A nanobody against an archaeal ubiquitin-like domain

The surface this nanobody covers lies on a ubiquitin-like domain-containing protein from Archaea. It takes in the edge of a sheet, the neighbouring helix and nearby loops, and it mixes many acidic side chains with a patch of hydrophobic ones.

The target sequence: MPFRVKVRNAESGSTVDMELEQENTVEEIIEGAAGYWEKDAGAYVIRRGKKLLRGQQTVSEAGIQNNDELELIPDPEGGFSGPPY

The starting nanobody: QVQLQESGGGLVQPGGSLRLSCAASGFTISDYYMYWVRQAPEKGLEWVSTIDPKKRIKYYKDSVKGRFTVSRDNAKNTLYLQMNSLKPEDAAQYYCARGLTPKGNYDYRGQGTQVTVSS

The two are predicted to dock like this:
Amino acid sequence: MPFRVKVRNAESGSTVDMELEQENTVEEIIEGAAGYWEKDAGAYVIRRGKKLLRGQQTVSEAGIQNNDELELIPDPEGGFSGPPY
Amino acid sequence: QVQLQESGGGLVQPGGSLRLSCAASGFTISDYYMYWVRQAPEKGLEWVSTIDPKKRIKYYKDSVKGRFTVSRDNAKNTLYLQMNSLKPEDAAQYYCARGLTPKGNYDYRGQGTQVTVSS
């Protein structure tokens, strides 16, 4: 069953509404939102309230609910995607 | 030859509904990000919605959330926009488009279909 979240770009304050399915993963949300704002997804994580979310857990496993507001924030650990060389 | 043909526009009252269609030929819509964009008089093109080719994630402009739903029928190679609770500010020429990113430059756009909302 699809549901909707609002994702806020923490750097600009801009938002986008994303319609998701339960099987979507946190990584896919990060990739979609980062791509929407033309950012490197590997540099970002999702914050939901006080929790930082990353990785392959599903929307359901992460506890993301319909009408949640999520934030795309720079990864506090400074992560990047891509090979060293 | 890549072609996109929009249809389903018309005149509706505020609060009304319309369903736009975009028939694609020359490519498979499930391989691309597909967009709806619109242009009102005296305004530039405005992005409305995108559907992701693989992740099945759908993106919406904030002002249309909960009112518009993008979808596609891969068997018919057709993109749809269901528009509910239409407002006068939604009146515009609506175009479907194809691209490679969730929001950004598209390489092909149709001729558009007009949506008019009487006020």

Nothing here is measured in an experiment; structures and binding outcomes are all computed. Numbering runs sequentially along each chain and follows no antibody scheme. Every substitution is in the nanobody, and each mutant is built on and compared with the template, the best design so far.

At the start, the nanobody's Lys58 and Tyr60 form backbone hydrogen bonds with target Glu19 and Asp17. CDR2 spans that strand and the helix, while CDR3 and framework Trp47 meet target Tyr36.

What happens with p.Tyr59Leu + p.Pro102Gly? The mutant scores far below the template and is set aside. In the template, Tyr59 of CDR2 lies against target Val16, Met18 and Gly32, and Pro102 of CDR3 against target Gly35 and Tyr36. The mutant cannot be placed reliably, so its contacts are unknown. Losing an aromatic ring and loosening a loop could each contribute.

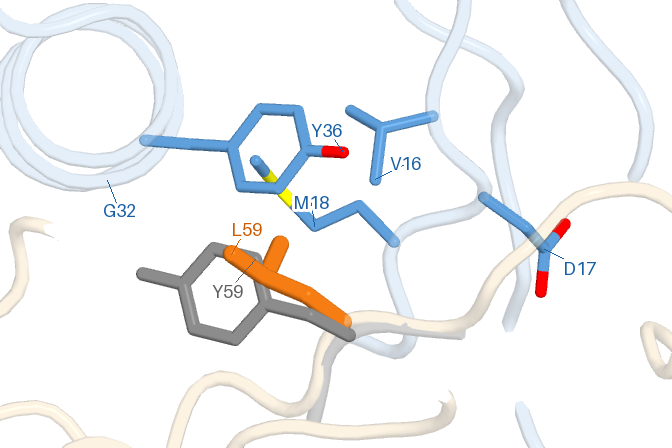
The p.Tyr59Leu site with target Val16, Met18 and Gly32, showing the old side chain in gray, the new in orange and target residues in blue. These views use one predicted model apiece and draw its polar contacts as dashes; the description keeps to bonds found in a majority of the models.

How does CDR2 respond to p.Lys55Arg + p.Ile57Tyr? This mutant is predicted to bind far more weakly, so the template stays. Lys55 rests on target Glu28 and Glu31, and Ile57 sits among target Met18, Leu20 and Glu28. No dependable arrangement emerges for the mutant. Tyrosine may be too bulky for the isoleucine's place, although the arginine could share the blame.

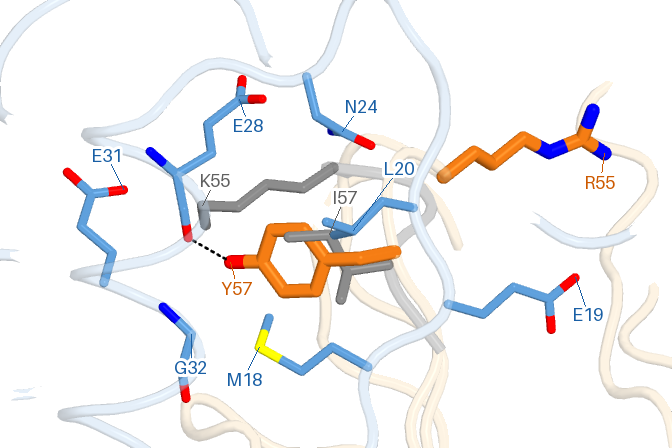
The substitutions p.Lys55Arg + p.Ile57Tyr beside target Met18, Leu20, Asn24, Glu28 and Glu31.

What about two tyrosines, p.Lys55Tyr + p.Leu100Tyr? The pair outperforms the template in silico and is carried forward. Tyr55 keeps the backbone hydrogen bond to target Asn24 and the packing against Glu28 and Glu31, and adds a hydrogen bond to Glu31. A tyrosine can lay its ring along a glutamate's carbon chain while offering its hydroxyl to a carboxylate. Nanobody position 100 has no lasting target contact before or after, which makes Tyr55 the likelier cause without isolating it.

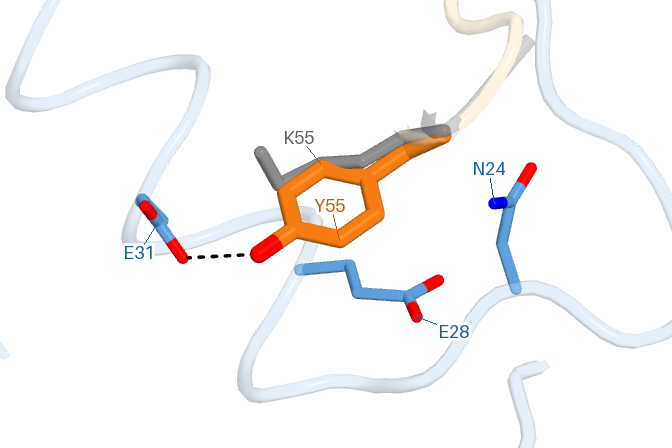
The p.Lys55Tyr site with target Asn24, Glu28 and Glu31.

Where does p.Tyr55Ile + p.Lys58Phe take us? It scores far below the new template and is dropped. Isoleucine has no hydroxyl for target Glu31, and phenylalanine cannot reproduce the salt bridge from Lys58 to target Glu19. The mutant's position on the target is uncertain, so we can only infer that these acidic residues miss their polar partners.

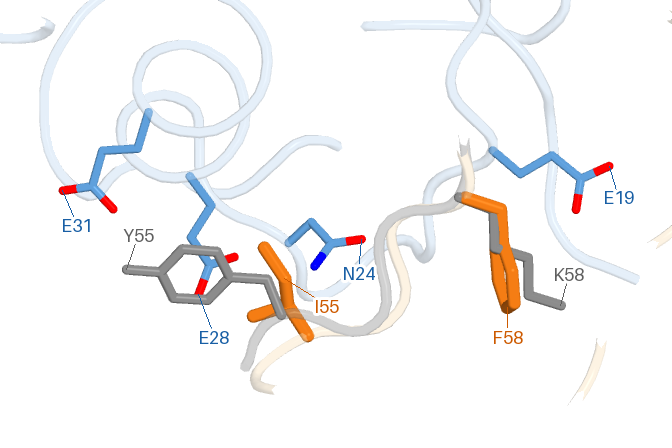
The substitutions p.Tyr55Ile + p.Lys58Phe near target Glu19, Asn24, Glu28 and Glu31.

In CDR3, what does p.Lys103Asn do? The mutant is predicted to bind more tightly and becomes the template. Like the lysine, Asn103 leans on target Tyr36, but it also forms a hydrogen bond with target Glu38. One might expect lysine to suit an acidic neighbour, yet the shorter amide seems better placed to engage it.

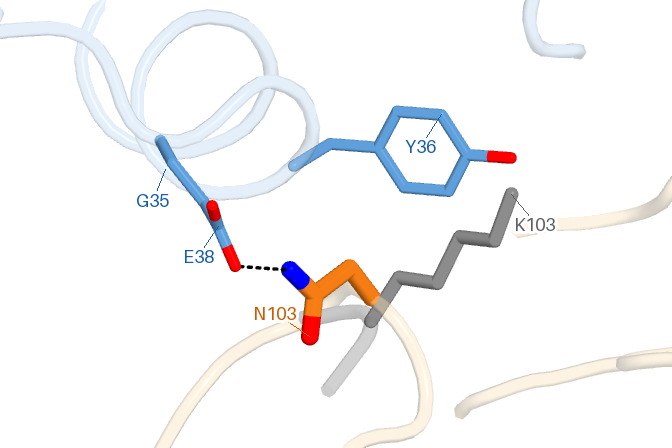
The p.Lys103Asn site with target Gly35, Tyr36 and Glu38.

And an aromatic ring there, p.Asn103Phe? It underperforms in silico by a wide margin, and Asn103 stays. Phenylalanine still touches target Tyr36, but the hydrogen bond to Glu38 is gone. As the only substitution, it suggests that packing alone is not enough at this position.

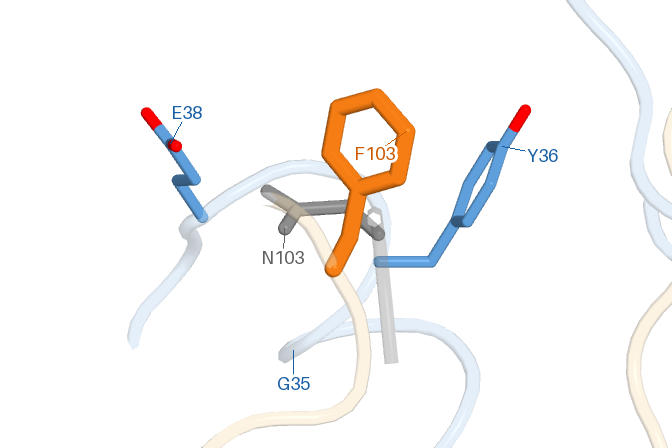
The p.Asn103Phe site with target Gly35, Tyr36 and Glu38.

How does a larger ring fare in p.Tyr59Trp? The mutant scores below the template and is not kept. Trp59 retains the contacts with target Val16, Met18 and Gly32 and also reaches Tyr36. Elsewhere, Ile57 gains target Asn24 but loses Met18, Tyr60 gains packing against target Glu19, and Tyr55 loses its packing against target Glu31. The extra bulk appears to unsettle the neighbours' fit.

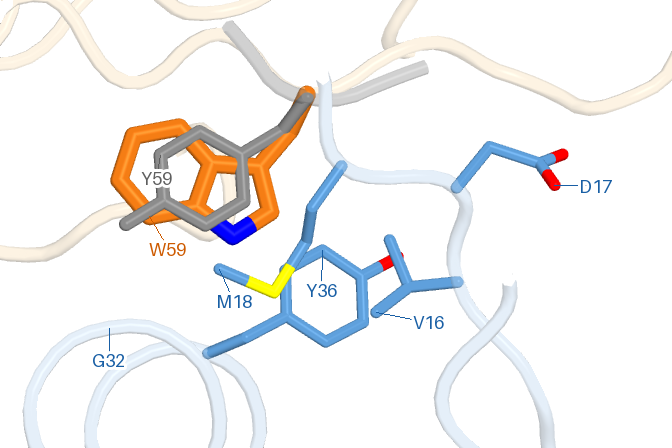
The p.Tyr59Trp site with target Val16, Met18, Gly32 and Tyr36.

What would you expect of p.Lys58His + p.Tyr59His? Predicted binding is far weaker, and the template is unchanged. Histidine is mostly neutral, so it is an unlikely replacement for Lys58 in the salt bridge to target Glu19. It is also smaller and more polar than the tyrosine covering target Val16 and Met18. Both explanations are tentative, since the mutant yields no trustworthy complex.

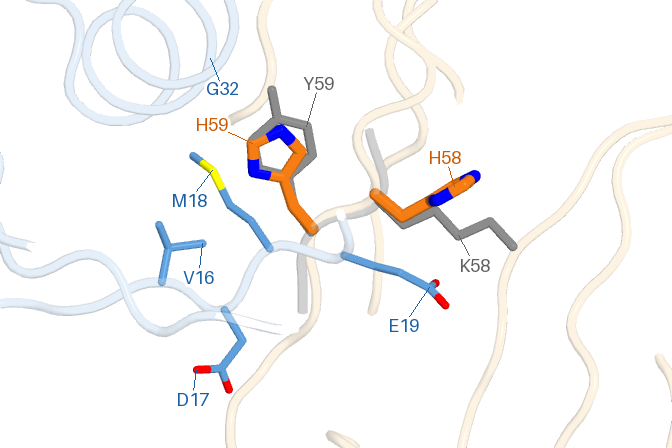
The substitutions p.Lys58His + p.Tyr59His beside target Val16, Met18, Glu19 and Gly32.

What comes of changing both loops with p.Arg56Lys + p.Thr101Ile? This mutant scores above the template and replaces it. Lys56 still lies against target Glu21, though without the salt bridge that arginine makes. Ile101 packs against target Glu38, whereas threonine has no steady partner, and Ile57 picks up target Asn24. The added packing may outweigh the lost salt bridge, but neither substitution is tested alone.

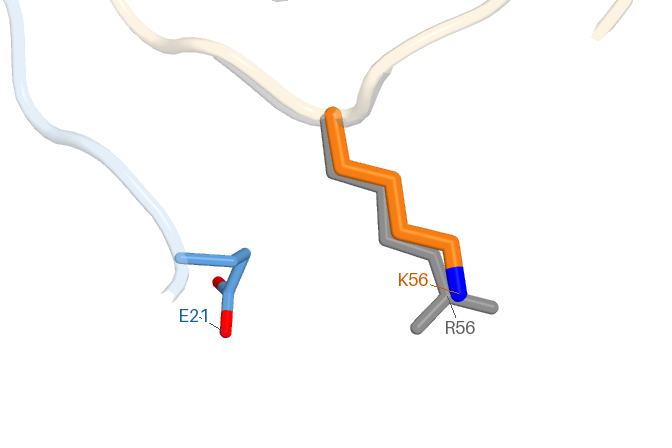
The p.Arg56Lys site with target Glu21.

How does p.Tyr55Phe + p.Tyr59Thr compare? It falls far short of the template in silico and is discarded. Phe55 keeps its packing but loses the hydrogen bond to target Glu31, and Thr59 reaches only Val16, giving up target Met18 and Gly32. In the framework, Trp47 gains target Val16, and Tyr60 meets target Arg4 and hydrogen-bonds to Glu19. However, Lys65 loses its salt bridge to target Asp17, and Asn103 loses a hydrogen bond to the backbone of target Tyr36. The whole interface seems to shift.

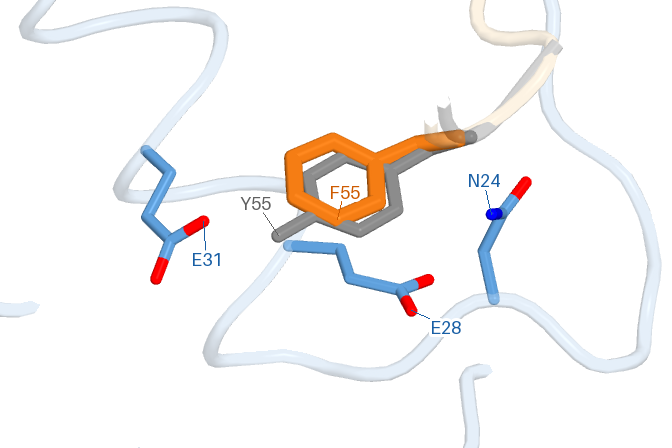
The p.Tyr55Phe site with target Asn24, Glu28 and Glu31.

What does p.Asn103Phe do on the present template? Again it is predicted to bind far more weakly and is rejected. Here Asn103 hydrogen-bonds to target Glu38 and to the backbone of Tyr36. Phenylalanine keeps only the packing against Tyr36, and nanobody Ile101 loses touch with Glu38. The repeat strengthens the case for a small polar side chain.

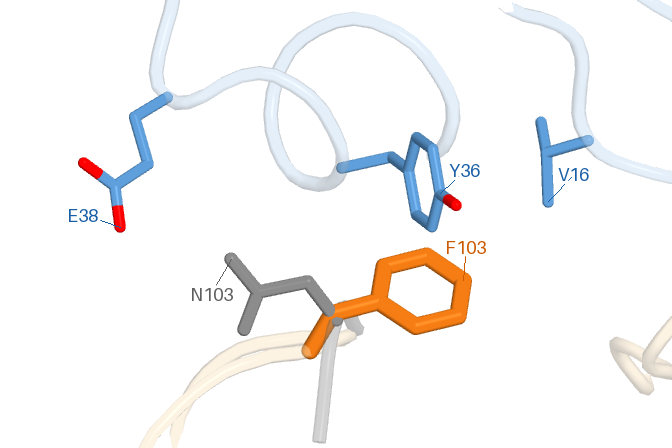
The p.Asn103Phe site with target Val16, Tyr36 and Glu38.

What if CDR2 becomes more polar through p.Ile57Arg + p.Tyr59Asn? The mutant scores far below the template, which stands. Ile57 and Tyr59 together cover target Val16, Met18 and Leu20, a hydrophobic stretch that a charge and a small amide would probably suit poorly. No reliable placement is available to check that reading.

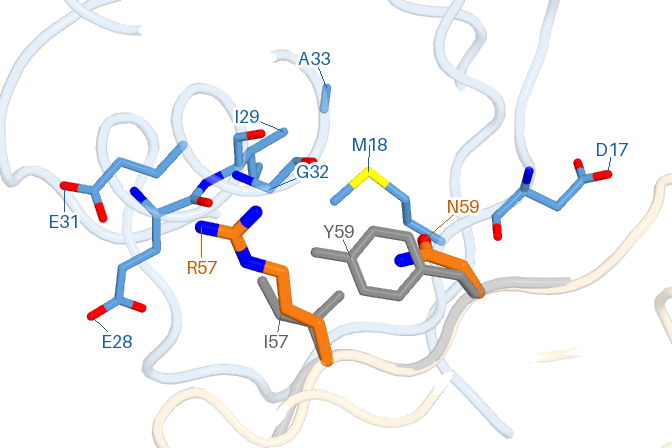
The substitutions p.Ile57Arg + p.Tyr59Asn, laid onto the earlier design's pose, with target Met18, Glu28, Glu31 and Gly32.

Which way does p.Ile57Tyr + p.Ile101Val go? It underperforms heavily in silico, and both isoleucines stay. The complex is too uncertain to read. Valine shortens the side chain that meets target Glu38, while tyrosine may crowd target Met18 and Leu20. Both mutants carrying Tyr57 fare badly, which casts suspicion on it, though it never appears alone.

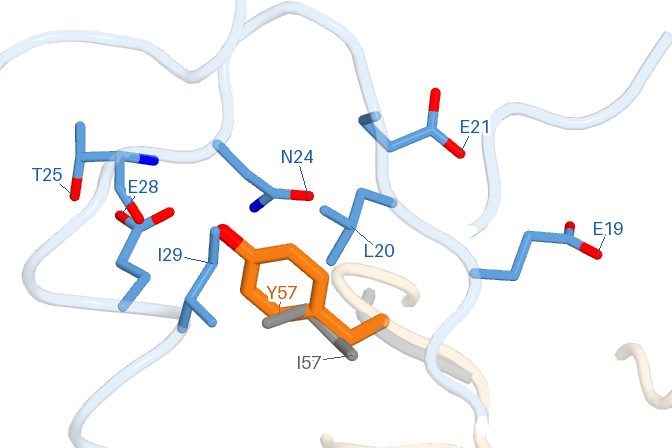
The substitution p.Ile57Tyr, laid onto the earlier design's pose, with target Leu20, Asn24 and Glu28.

What follows from p.Tyr55Leu + p.Ile101Gln? The mutant is predicted to bind more weakly and is left behind. Leu55 keeps target Glu28 but loses Asn24 and Glu31, and Gln101 only grazes target Gly35 and Glu38. Ile57 also loses target Asn24, and Asn103 its bond to the backbone of target Tyr36. A new hydrogen bond from nanobody Asn105 to Glu38 apparently does not compensate.

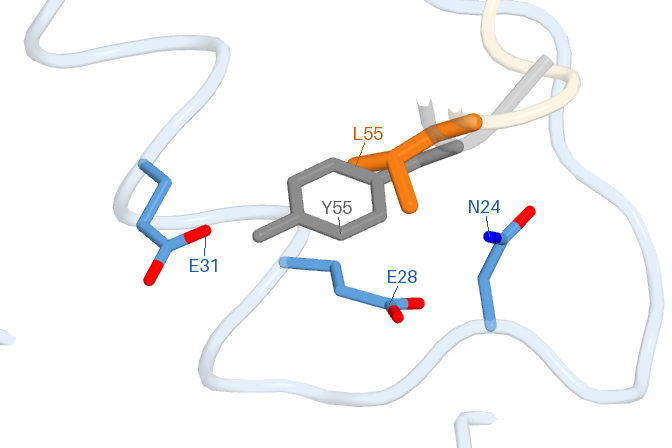
The p.Tyr55Leu site with target Asn24, Glu28 and Glu31.

How do the histidines of p.Tyr55His + p.Ile57His perform? They score far below the template and are not adopted. His55 may be too short to reproduce tyrosine's bond to target Glu31, and His57 would bring a polar ring to target Met18 and Leu20. Without a settled structure, this remains chemical reasoning.

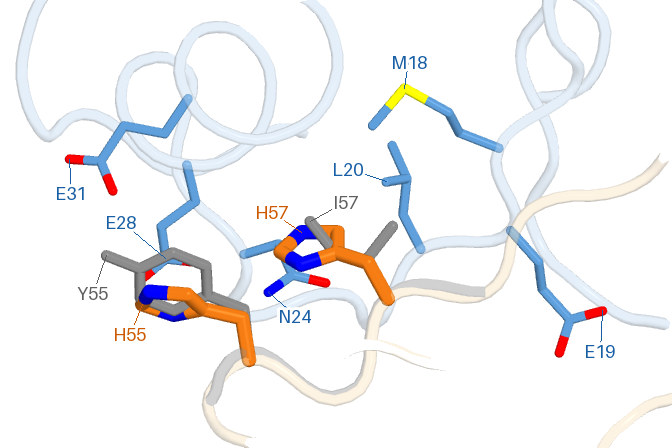
The substitutions p.Tyr55His + p.Ile57His, laid onto the earlier design's pose, with target Met18, Leu20, Glu28 and Glu31.

What if a positive charge moves between loops, as in p.Lys56Gln + p.Asn103Arg? Binding is predicted to be far weaker, so the template holds. Gln56 leaves target Glu21 and merely brushes Glu19, and Ile57 loses target Asn24. Arg103 rests on target Tyr36 but makes none of asparagine's hydrogen bonds. Either substitution may be responsible, but arginine, like lysine at this position, forms no salt bridge with target Glu38.

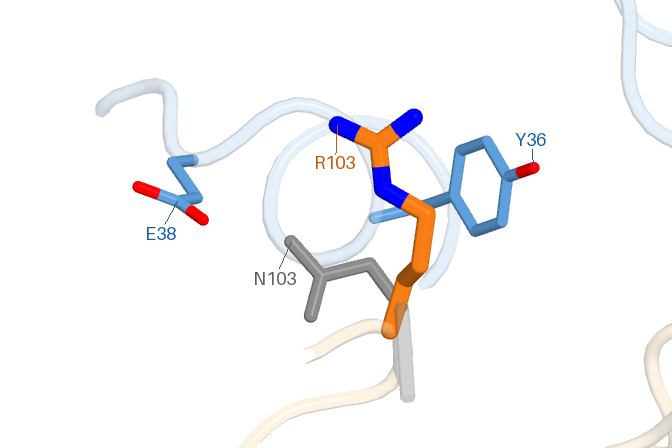
The p.Asn103Arg site with target Tyr36 and Glu38.

What does a branched side chain do in p.Tyr59Ile? The mutant scores far below the template, and Tyr59 remains. Isoleucine still touches target Val16 and Met18 but no longer reaches Gly32 on the helix. The framework salt bridges from Asp62 to target Lys6 and from Lys65 to target Asp17 disappear, as does the like-charge approach of Asp62 to Asp17. Hydrophobicity alone seems insufficient: tyrosine spans strand and helix, which may also keep the framework in position.

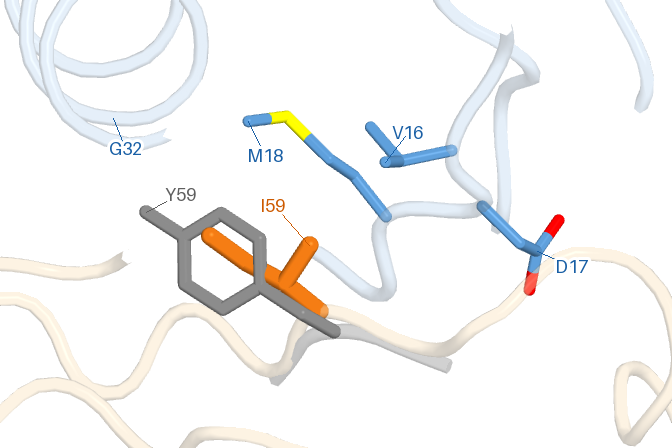
The p.Tyr59Ile site with target Val16, Asp17, Met18 and Gly32.

The best design overall carries p.Lys55Tyr + p.Arg56Lys + p.Leu100Tyr + p.Thr101Ile + p.Lys103Asn. It is predicted to bind far more tightly than the starting nanobody, and its interface is modelled with confidence.

Its sequence: QVQLQESGGGLVQPGGSLRLSCAASGFTISDYYMYWVRQAPEKGLEWVSTIDPKYKIKYYKDSVKGRFTVSRDNAKNTLYLQMNSLKPEDAAQYYCARGYIPNGNYDYRGQGTQVTVSS

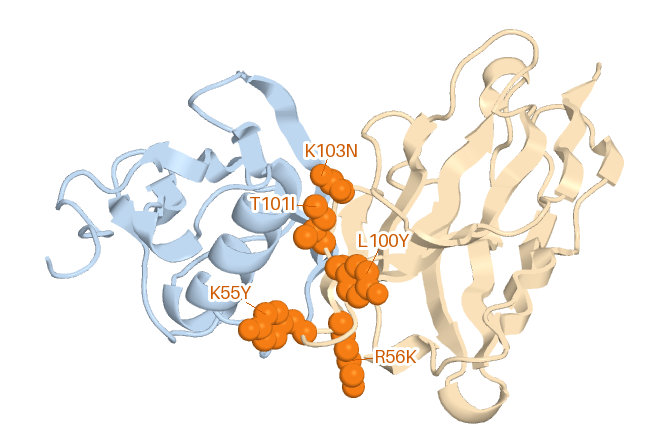
The final complex, with the target in pale blue, the nanobody in pale orange and side chains that differ from the start as orange spheres.

So what does this target want from a binder? The predictions favor a CDR2 core of Ile57 and Tyr59 over target Val16, Met18 and Leu20, with the tyrosine reaching Gly32. Beside it, Lys58 and Tyr60 pair with the backbone of the target's strand, and Lys58, Asp62 and Lys65 meet opposite charges on target Glu19, Lys6 and Asp17. The evidence is most direct for Tyr59, since Ile57 and Lys58 change only in double mutants and the framework is never varied.

Around that core, the predictions favor well-placed hydrogen bond donors: Tyr55 for target Glu31, and Asn103 for target Glu38 and the Tyr36 backbone. Pro102 rests on the target's helix and Ile101 on Glu38, while the separate contributions of Tyr55, Lys56, Tyr100 and Ile101 remain unresolved. The predictions argue against shrinking or enlarging Tyr59, placing bulky or polar residues at 57, removing the charge at 58, and using long or aromatic side chains at 103. Acidic as this surface is, positive charge appears to be no substitute for a side chain that fits.